The target is lysozyme 2 from the oyster Crassostrea virginica: SISDQCLRCICEVESGCRAIGCHWDVYSNSCGYFQIKQGYWTDCGSPGHSMESCADNYNCASGCVRSYMDHYIKYNGCADTCESYARMHNGGPNGCKSSHHHATDNYWRLVQAKGCS

The starting design is a 90-residue minibinder: VPVIPPNATPEERKAALREARERGRKDDVVLIAVQTPAGVRVRVFLPDGEYLAIYIIPLDKVEEWLSGPGREEALREARRAAAEARADRP

The predicted pose of the binder on its target:
Amino acid sequence: SISDQCLRCICEVESGCRAIGCHWDVYSNSCGYFQIKQGYWTDCGSPGHSMESCADNYNCASGCVRSYMDHYIKYNGCADTCESYARMHNGGPNGCKSSHHHATDNYWRLVQAKGCS
Amino acid sequence: VPVIPPNATPEERKAALREARERGRKDDVVLIAVQTPAGVRVRVFLPDGEYLAIYIIPLDKVEEWLSGPGREEALREARRAAAEARADRP
Repeated sequence: SISDQCLRCICEVESGCRAIGCHWDVYSNSCGYFQIKQGYWTDCGSPGHSMESCADNYNCASGCVRSYMDHYIKYNGCADTCESYARMHNGGPNGCKSSHHHATDNYWRLVQAKGCS
Repeated sequence: VPVIPPNATPEERKAALREARERGRKDDVVLIAVQTPAGVRVRVFLPDGEYLAIYIIPLDKVEEWLSGPGREEALREARRAAAEARADRP
């Protein structure tokens, strides 16, 4: 499963690890500590009162990220590593697969720069 | 690449997307920059809408990135990523 350190690095990349609320992000809003979108929140089991409030609460948002990652890592064939999880956060359930690395390489570099490997 | 502010109206968002797509025809990639409190998120797509990359730029570095070497390097990386995506097709 995703480590606390990896969550912290992703959180730092996405928001500076702060509850920054929702902002339009091209096709939909991205919200909170991990800048999650509605579909992501649905995939993690729709915890909390709303996507907006959950995303701005670290315990709820990090729990959502963990649930999302646990759900998809079982069957996507990727290694249980922060690299896989970072690529999945940016590129979706299959973002860690080699066929998707072209789209998630830069994001992984951003996460690594926060001290994760 | 113009940065879309957090309080942009729906009309301003639509106009910005149209302009980005028009510019993308020349560059073969579309760059869309959106401001948040944590930084400017620059998303990169193929003209057909396929997602290629994100860059997250600190607010104090955004002008430098968008006006010069950072933007050019992002375009080169995006074109490389697009070529790799096409090579992975059956």

The site combines a protruding hydrophobic stretch around target W24 and V26, the acidic target residues E14 and D25, and a helical face bearing target N90, H102, N106 and Y107. All structures and binding effects described here are computed, and none has been measured. Each design is made from, and compared with, the best so far, called the incumbent. Edits always refer to binder residues.

## Design 1: R13K, D28P, A53G

In the binder's first helix, R13 rests against target W24. Loop residue D28 has no lasting partner, and A53, in the third strand, grazes target A103. The design ranks about level with the incumbent, which stays. K13 still lies against W24, suggesting that either long, basic side chain can cover the ring.

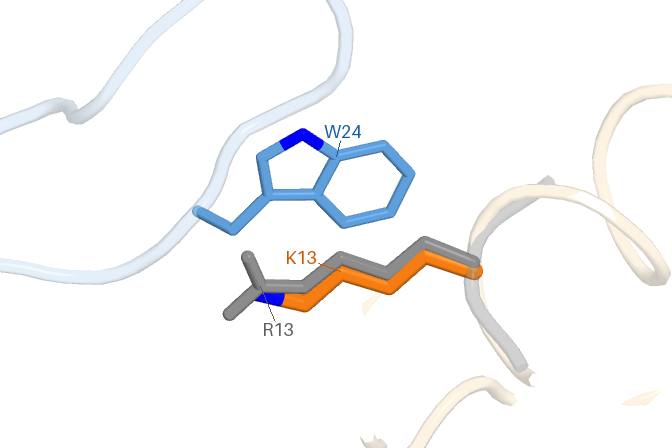
R13K beside target W24, with the old side chain gray, the new one orange and the target blue. Dashes in these pictures mark polar contacts in a single prediction; the text counts only contacts that most of the models share.

## Design 2: I54V, E77T

On the third strand, I54 packs against target Y107 and makes a backbone hydrogen bond to target N106. E77, in the third helix, brushes target N106 and R109. Predicted binding is essentially unchanged, and neither edit is kept. The shorter V54 retains the backbone bond but leaves Y107, while T77 has no regular contact.

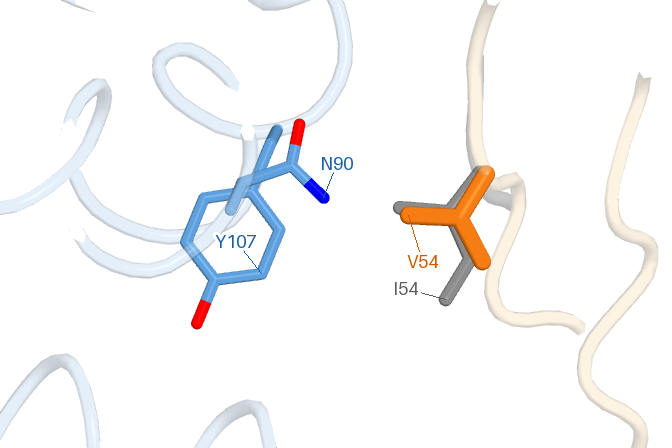
I54V with target N90 and Y107.

## Design 3: E84D, A85V

Both positions lie in the third helix, where E84 skims target H102 and A85 packs against it. The result is a near tie, so the incumbent stands. D84 now hydrogen-bonds to H102, but V85 loses contact, and the binder's bonds to target N90 and N106 disappear. These changes may offset one another.

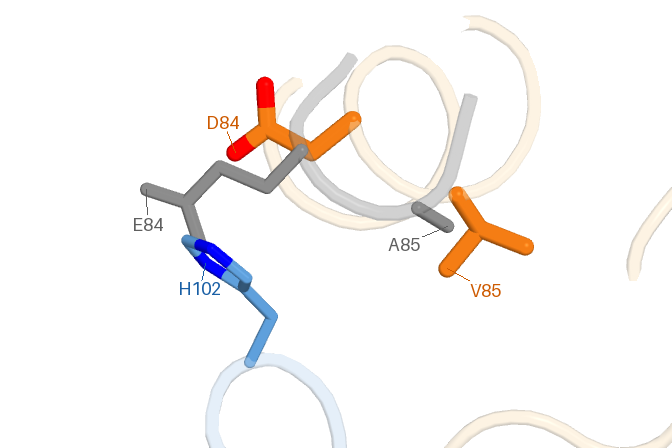
E84D and A85V beside target H102.

## Design 4: I4V, I54V

Each edit trims an isoleucine: loop residue I4 on target W24, and I54 by target N106 and Y107. This design scores below the incumbent and is dropped. Both valines keep their partners, although binder R41 loses its salt bridge to target D25. Since design 2 tolerates I54V, suspicion falls on I4V, but the local contacts offer no explanation.

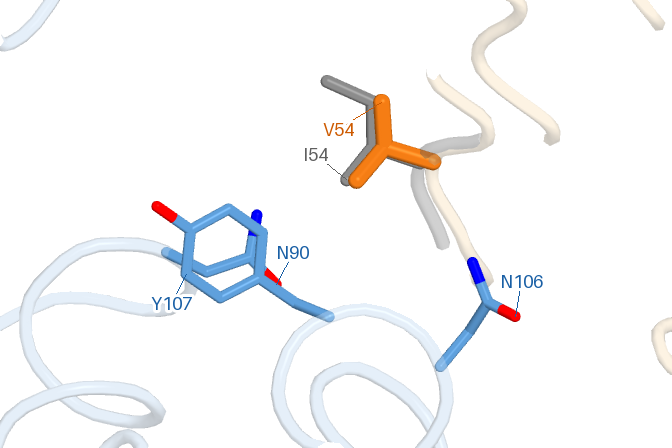
I54V among target N90, N106 and Y107.

## Design 5: R13L, P37N

R13 covers target W24, and P37 sits in a loop against target I20 and H23. The edited protein is expected to be a far weaker binder. L13 still meets W24, but binder I4, L17 and V34 all leave it, and N37 only grazes the target. Replacing the rigid proline with a flexible, polar residue may loosen this whole region, though L13 could also be responsible.

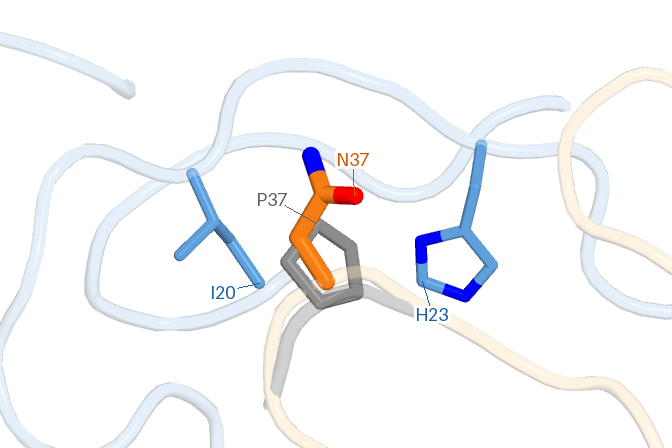
P37N beside target I20 and H23.

## Design 6: L52I, Y55I

Along the third strand, L52 lightly touches target H102 and A103, and Y55 leans on target N106. The pair comes out behind in the prediction. I52 remains marginal, and I55 finds no steady partner. Lost packing is a plausible cause, since binder L17 and P37 also part from target W24 and I20, respectively.

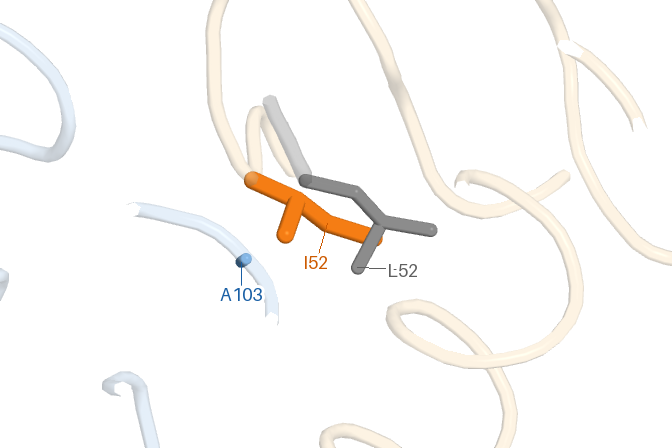
L52I near target A103, with the old binder laid onto the new pose.

## Design 7: L52W, A53W, E77Y

Large aromatics replace L52, A53 and E77, which only skim the target's helical face around A103 and N106. The design ranks worse. W52 and Y77 form hydrogen bonds to the target backbone, and W53 reaches target D25, but some packing on target H23, W24 and V26 is lost. The added bulk may gain its contacts by displacing the binder from the hydrophobic stretch.

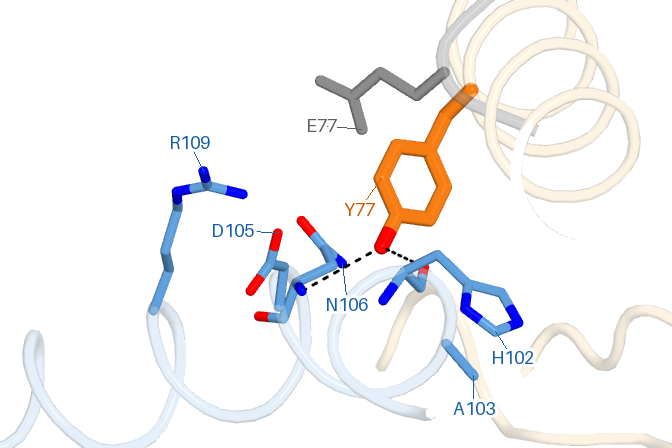
E77Y with target H102, A103, D105, N106 and R109.

## Design 8: I4L, V30I, Y55I

I4 contacts target W24 and Y55 contacts target N106, while V30, in the first strand, has no stable partner. The prediction hardly moves, leaving the starting design as incumbent. L4 keeps W24 covered, and I55 just reaches N106. Tyrosine therefore seems dispensable at 55 in this setting, and Y55I alone may not explain design 6.

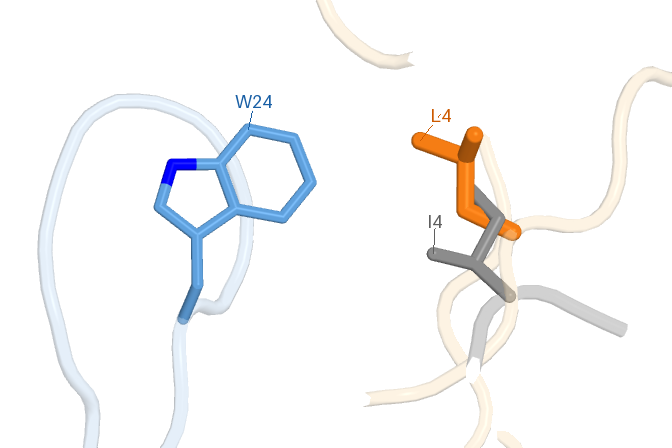
I4L against target W24.

## Design 9: I54H, A85D

I54 offers target N106 a backbone hydrogen bond and target Y107 a nonpolar surface; A85 rests on target H102. Together the edits are predicted to boost binding, and this becomes the incumbent. H54 hydrogen-bonds to target E14 and N90, and its backbone bond shifts to N90. D85 merely brushes target S99 and H100. Histidine plausibly satisfies polar groups that isoleucine cannot, although neither edit is tested alone.

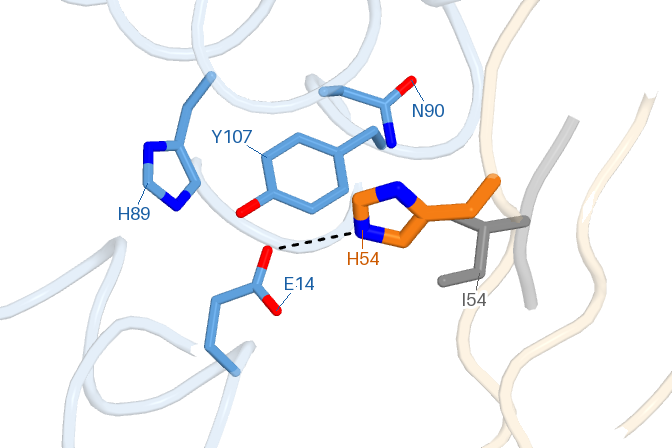
I54H among target E14, H89, N90 and Y107.

## Design 10: T36S, I56T, E84R

In the new incumbent, loop residue T36 touches target H23, third-strand I56 nestles among target V13, E14 and Y107, and E84 hydrogen-bonds to target H102. The design scores far below the incumbent. No reliable bound arrangement emerges, so new contacts cannot be read. One possibility is that the small, polar threonine poorly fills the largely hydrophobic space around 56.

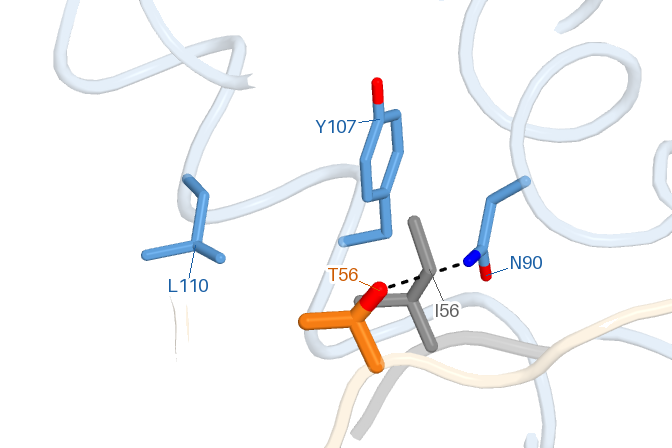
I56T with target N90, Y107 and L110, the old binder overlaid on the new pose.

## Design 11: V34I, A38L, R43Y

First-strand V34 meets target W24, and loop residue A38 meets target S15. On the second strand, R43 forms a salt bridge with target D25 and touches target V26, close to the like-charged target K37. These edits are predicted to diminish binding. I34 spreads onto D25 and V26, L38 stays on S15, and Y43 hydrogen-bonds to D25. The extra packing may not repay the lost charge pairing, and binder H54 also loses its bond to target E14.

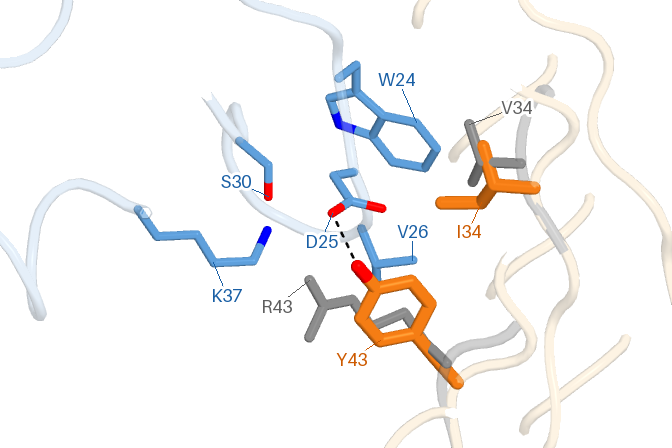
R43Y and V34I with target W24, D25, V26, S30 and K37.

## Design 12: G70S, E84R, D85A

All three lie in the third helix: G70 has no consistent contact, E84 bonds to target H102, and D85 skims target S99 and H100. The design probably ranks worse and is set aside. R84 packs against H102 without the hydrogen bond, while A85 gains a backbone bond to it. An acid at 84 may suit the histidine better, but the evidence is weak.

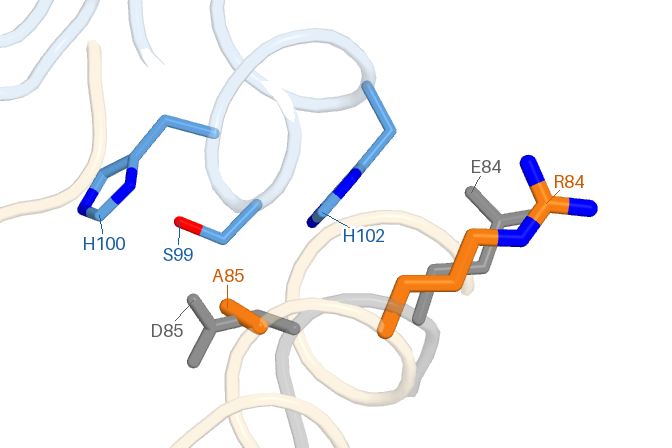
E84R and D85A near target S99, H100 and H102.

## Design 13: A33L, L46A, I56T

Neither first-strand A33 nor loop residue L46 steadily engages the target, whereas I56 packs against target V13, E14 and Y107. The design comes out far behind in the prediction, with no dependable placement on the target. It shares only I56T with design 10, which strengthens the case for a hydrophobic residue there. The other edits could, however, disturb the binder's own fold.

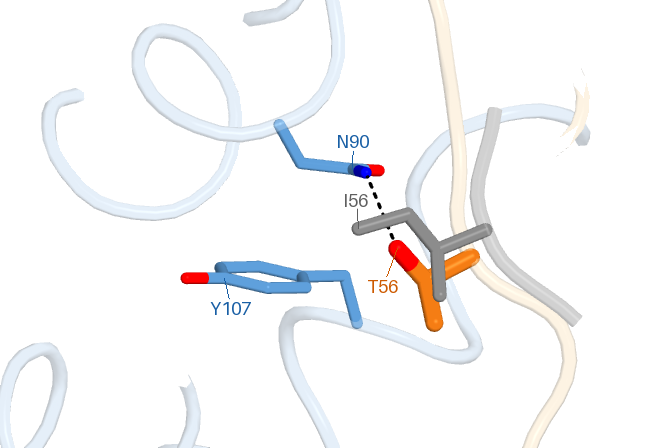
I56T near target N90 and Y107, with the old binder superposed on the new pose.

## Design 14: R13K, T36S, E84D

These conservative edits affect R13 on target W24, T36 on target H23, and E84, bonded to target H102. The design ranks better, and all three carry forward. Each new residue keeps its predecessor's contacts, and binder R41 adds packing on target D25, so the contacts say little about the gain. The result does make T36S an unlikely culprit in design 10.

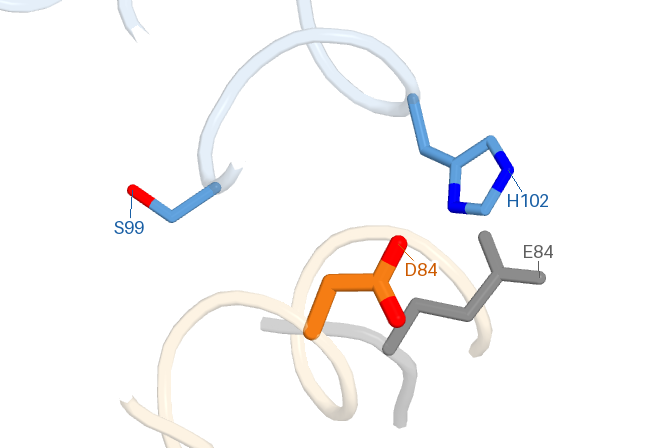
E84D beside target S99 and H102.

## Design 15: A53G, E77T, D85V

A53 now rests on target A103, while E77 grazes target N106 and D85 grazes target S99 and H100. The combination is expected to be a stronger binder and replaces the incumbent. T77 packs against target H102, V85 against S99 and H100, and binder Y55 against A103 and N106. G53 makes only light contacts, and removing its methyl group may let the neighbors settle closer. All three new residues appear in earlier ties, so their value seems to depend on context.

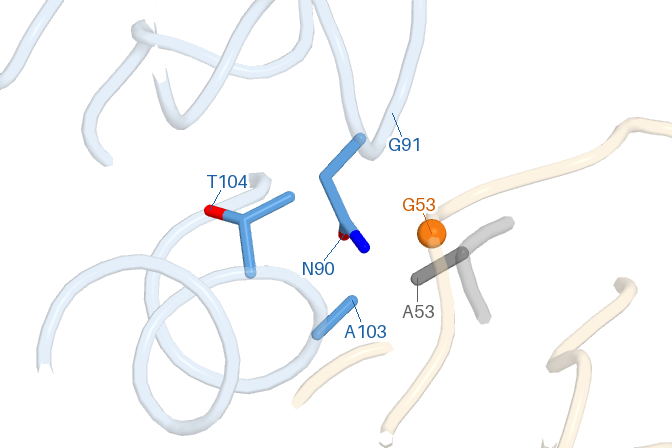
A53G among target N90, G91, A103 and T104.

## Design 16: K13R, D84E, V85A

Starting residues return in place of K13 on target W24, D84 on target S99, and V85 on target S99 and H100. The design scores about level, and the incumbent remains. E84 reaches farther, hydrogen-bonding to target H101 and H102, but A85 retains little contact and binder T77 leaves H102. The added bonds may simply balance the lost packing.

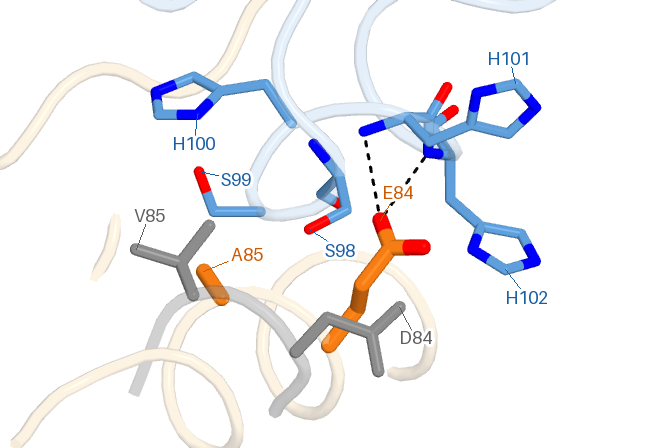
D84E and V85A with target S98, S99, H100, H101 and H102.

## Design 17: H54I, Y55L, D84E

H54 bonds to target N90 through both side chain and backbone, Y55 lies on target A103 and N106, and D84 touches target S99. The edits are predicted to diminish binding sharply and are discarded. I54 loses the side-chain bond, L55 leaves A103, and E84 bonds to target H102. Because design 16 tolerates D84E, the strand edits are the likelier cause, consistent with the gain that accompanies H54 in design 9.

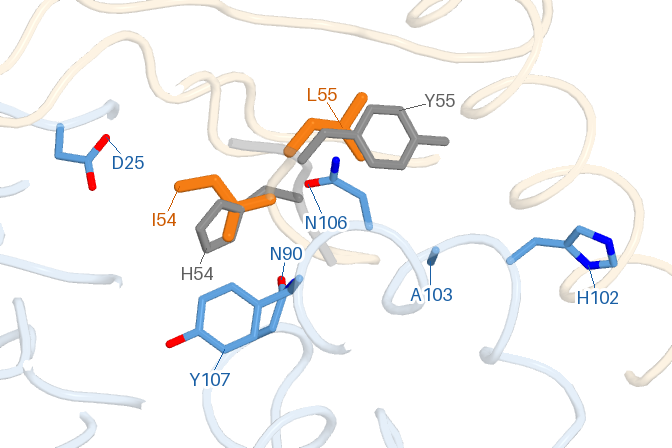
H54I and Y55L with target D25, N90, H102, A103, N106 and Y107.

## The final design and its interface

Design 15 is the overall best and ranks far better than the start. It carries R13K, T36S, A53G, I54H, E77T, E84D and A85V: VPVIPPNATPEEKKAALREARERGRKDDVVLIAVQSPAGVRVRVFLPDGEYLGHYIIPLDKVEEWLSGPGREEALRTARRAAADVRADRP

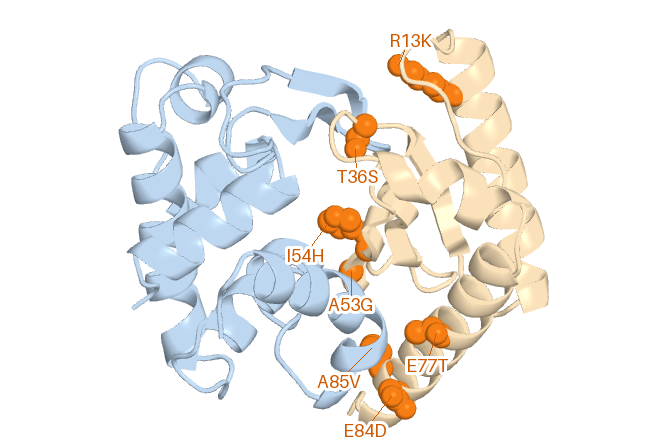
The final complex, with the target pale blue, the binder pale orange and side chains that differ from the start as orange spheres.

The predictions favor a binder that covers the target's hydrophobic stretch with nonpolar surface: binder I4, V34 and the long chain of K13 on target W24, binder I32 and V34 on target V26, and binder P37 on target I20 and H23. Binder R41 and R43 supply positive partners for target E14 and D25.

On the binder's third strand, the favored pattern is a hydrogen-bonding histidine at 54 facing target N90, a hydrophobic isoleucine at 56 against target Y107 and L110, and a small residue at 53. The third helix meets target S99, H100 and H102 and is more permissive, accepting threonine at 77, either acid at 84 and valine or alanine at 85.

The predictions argue against threonine at 56 and, less clearly, against replacing P37 or R43, putting arginine at 84, or crowding 52, 53 and 77 with aromatics. Each preference is inferred from edits made in combination.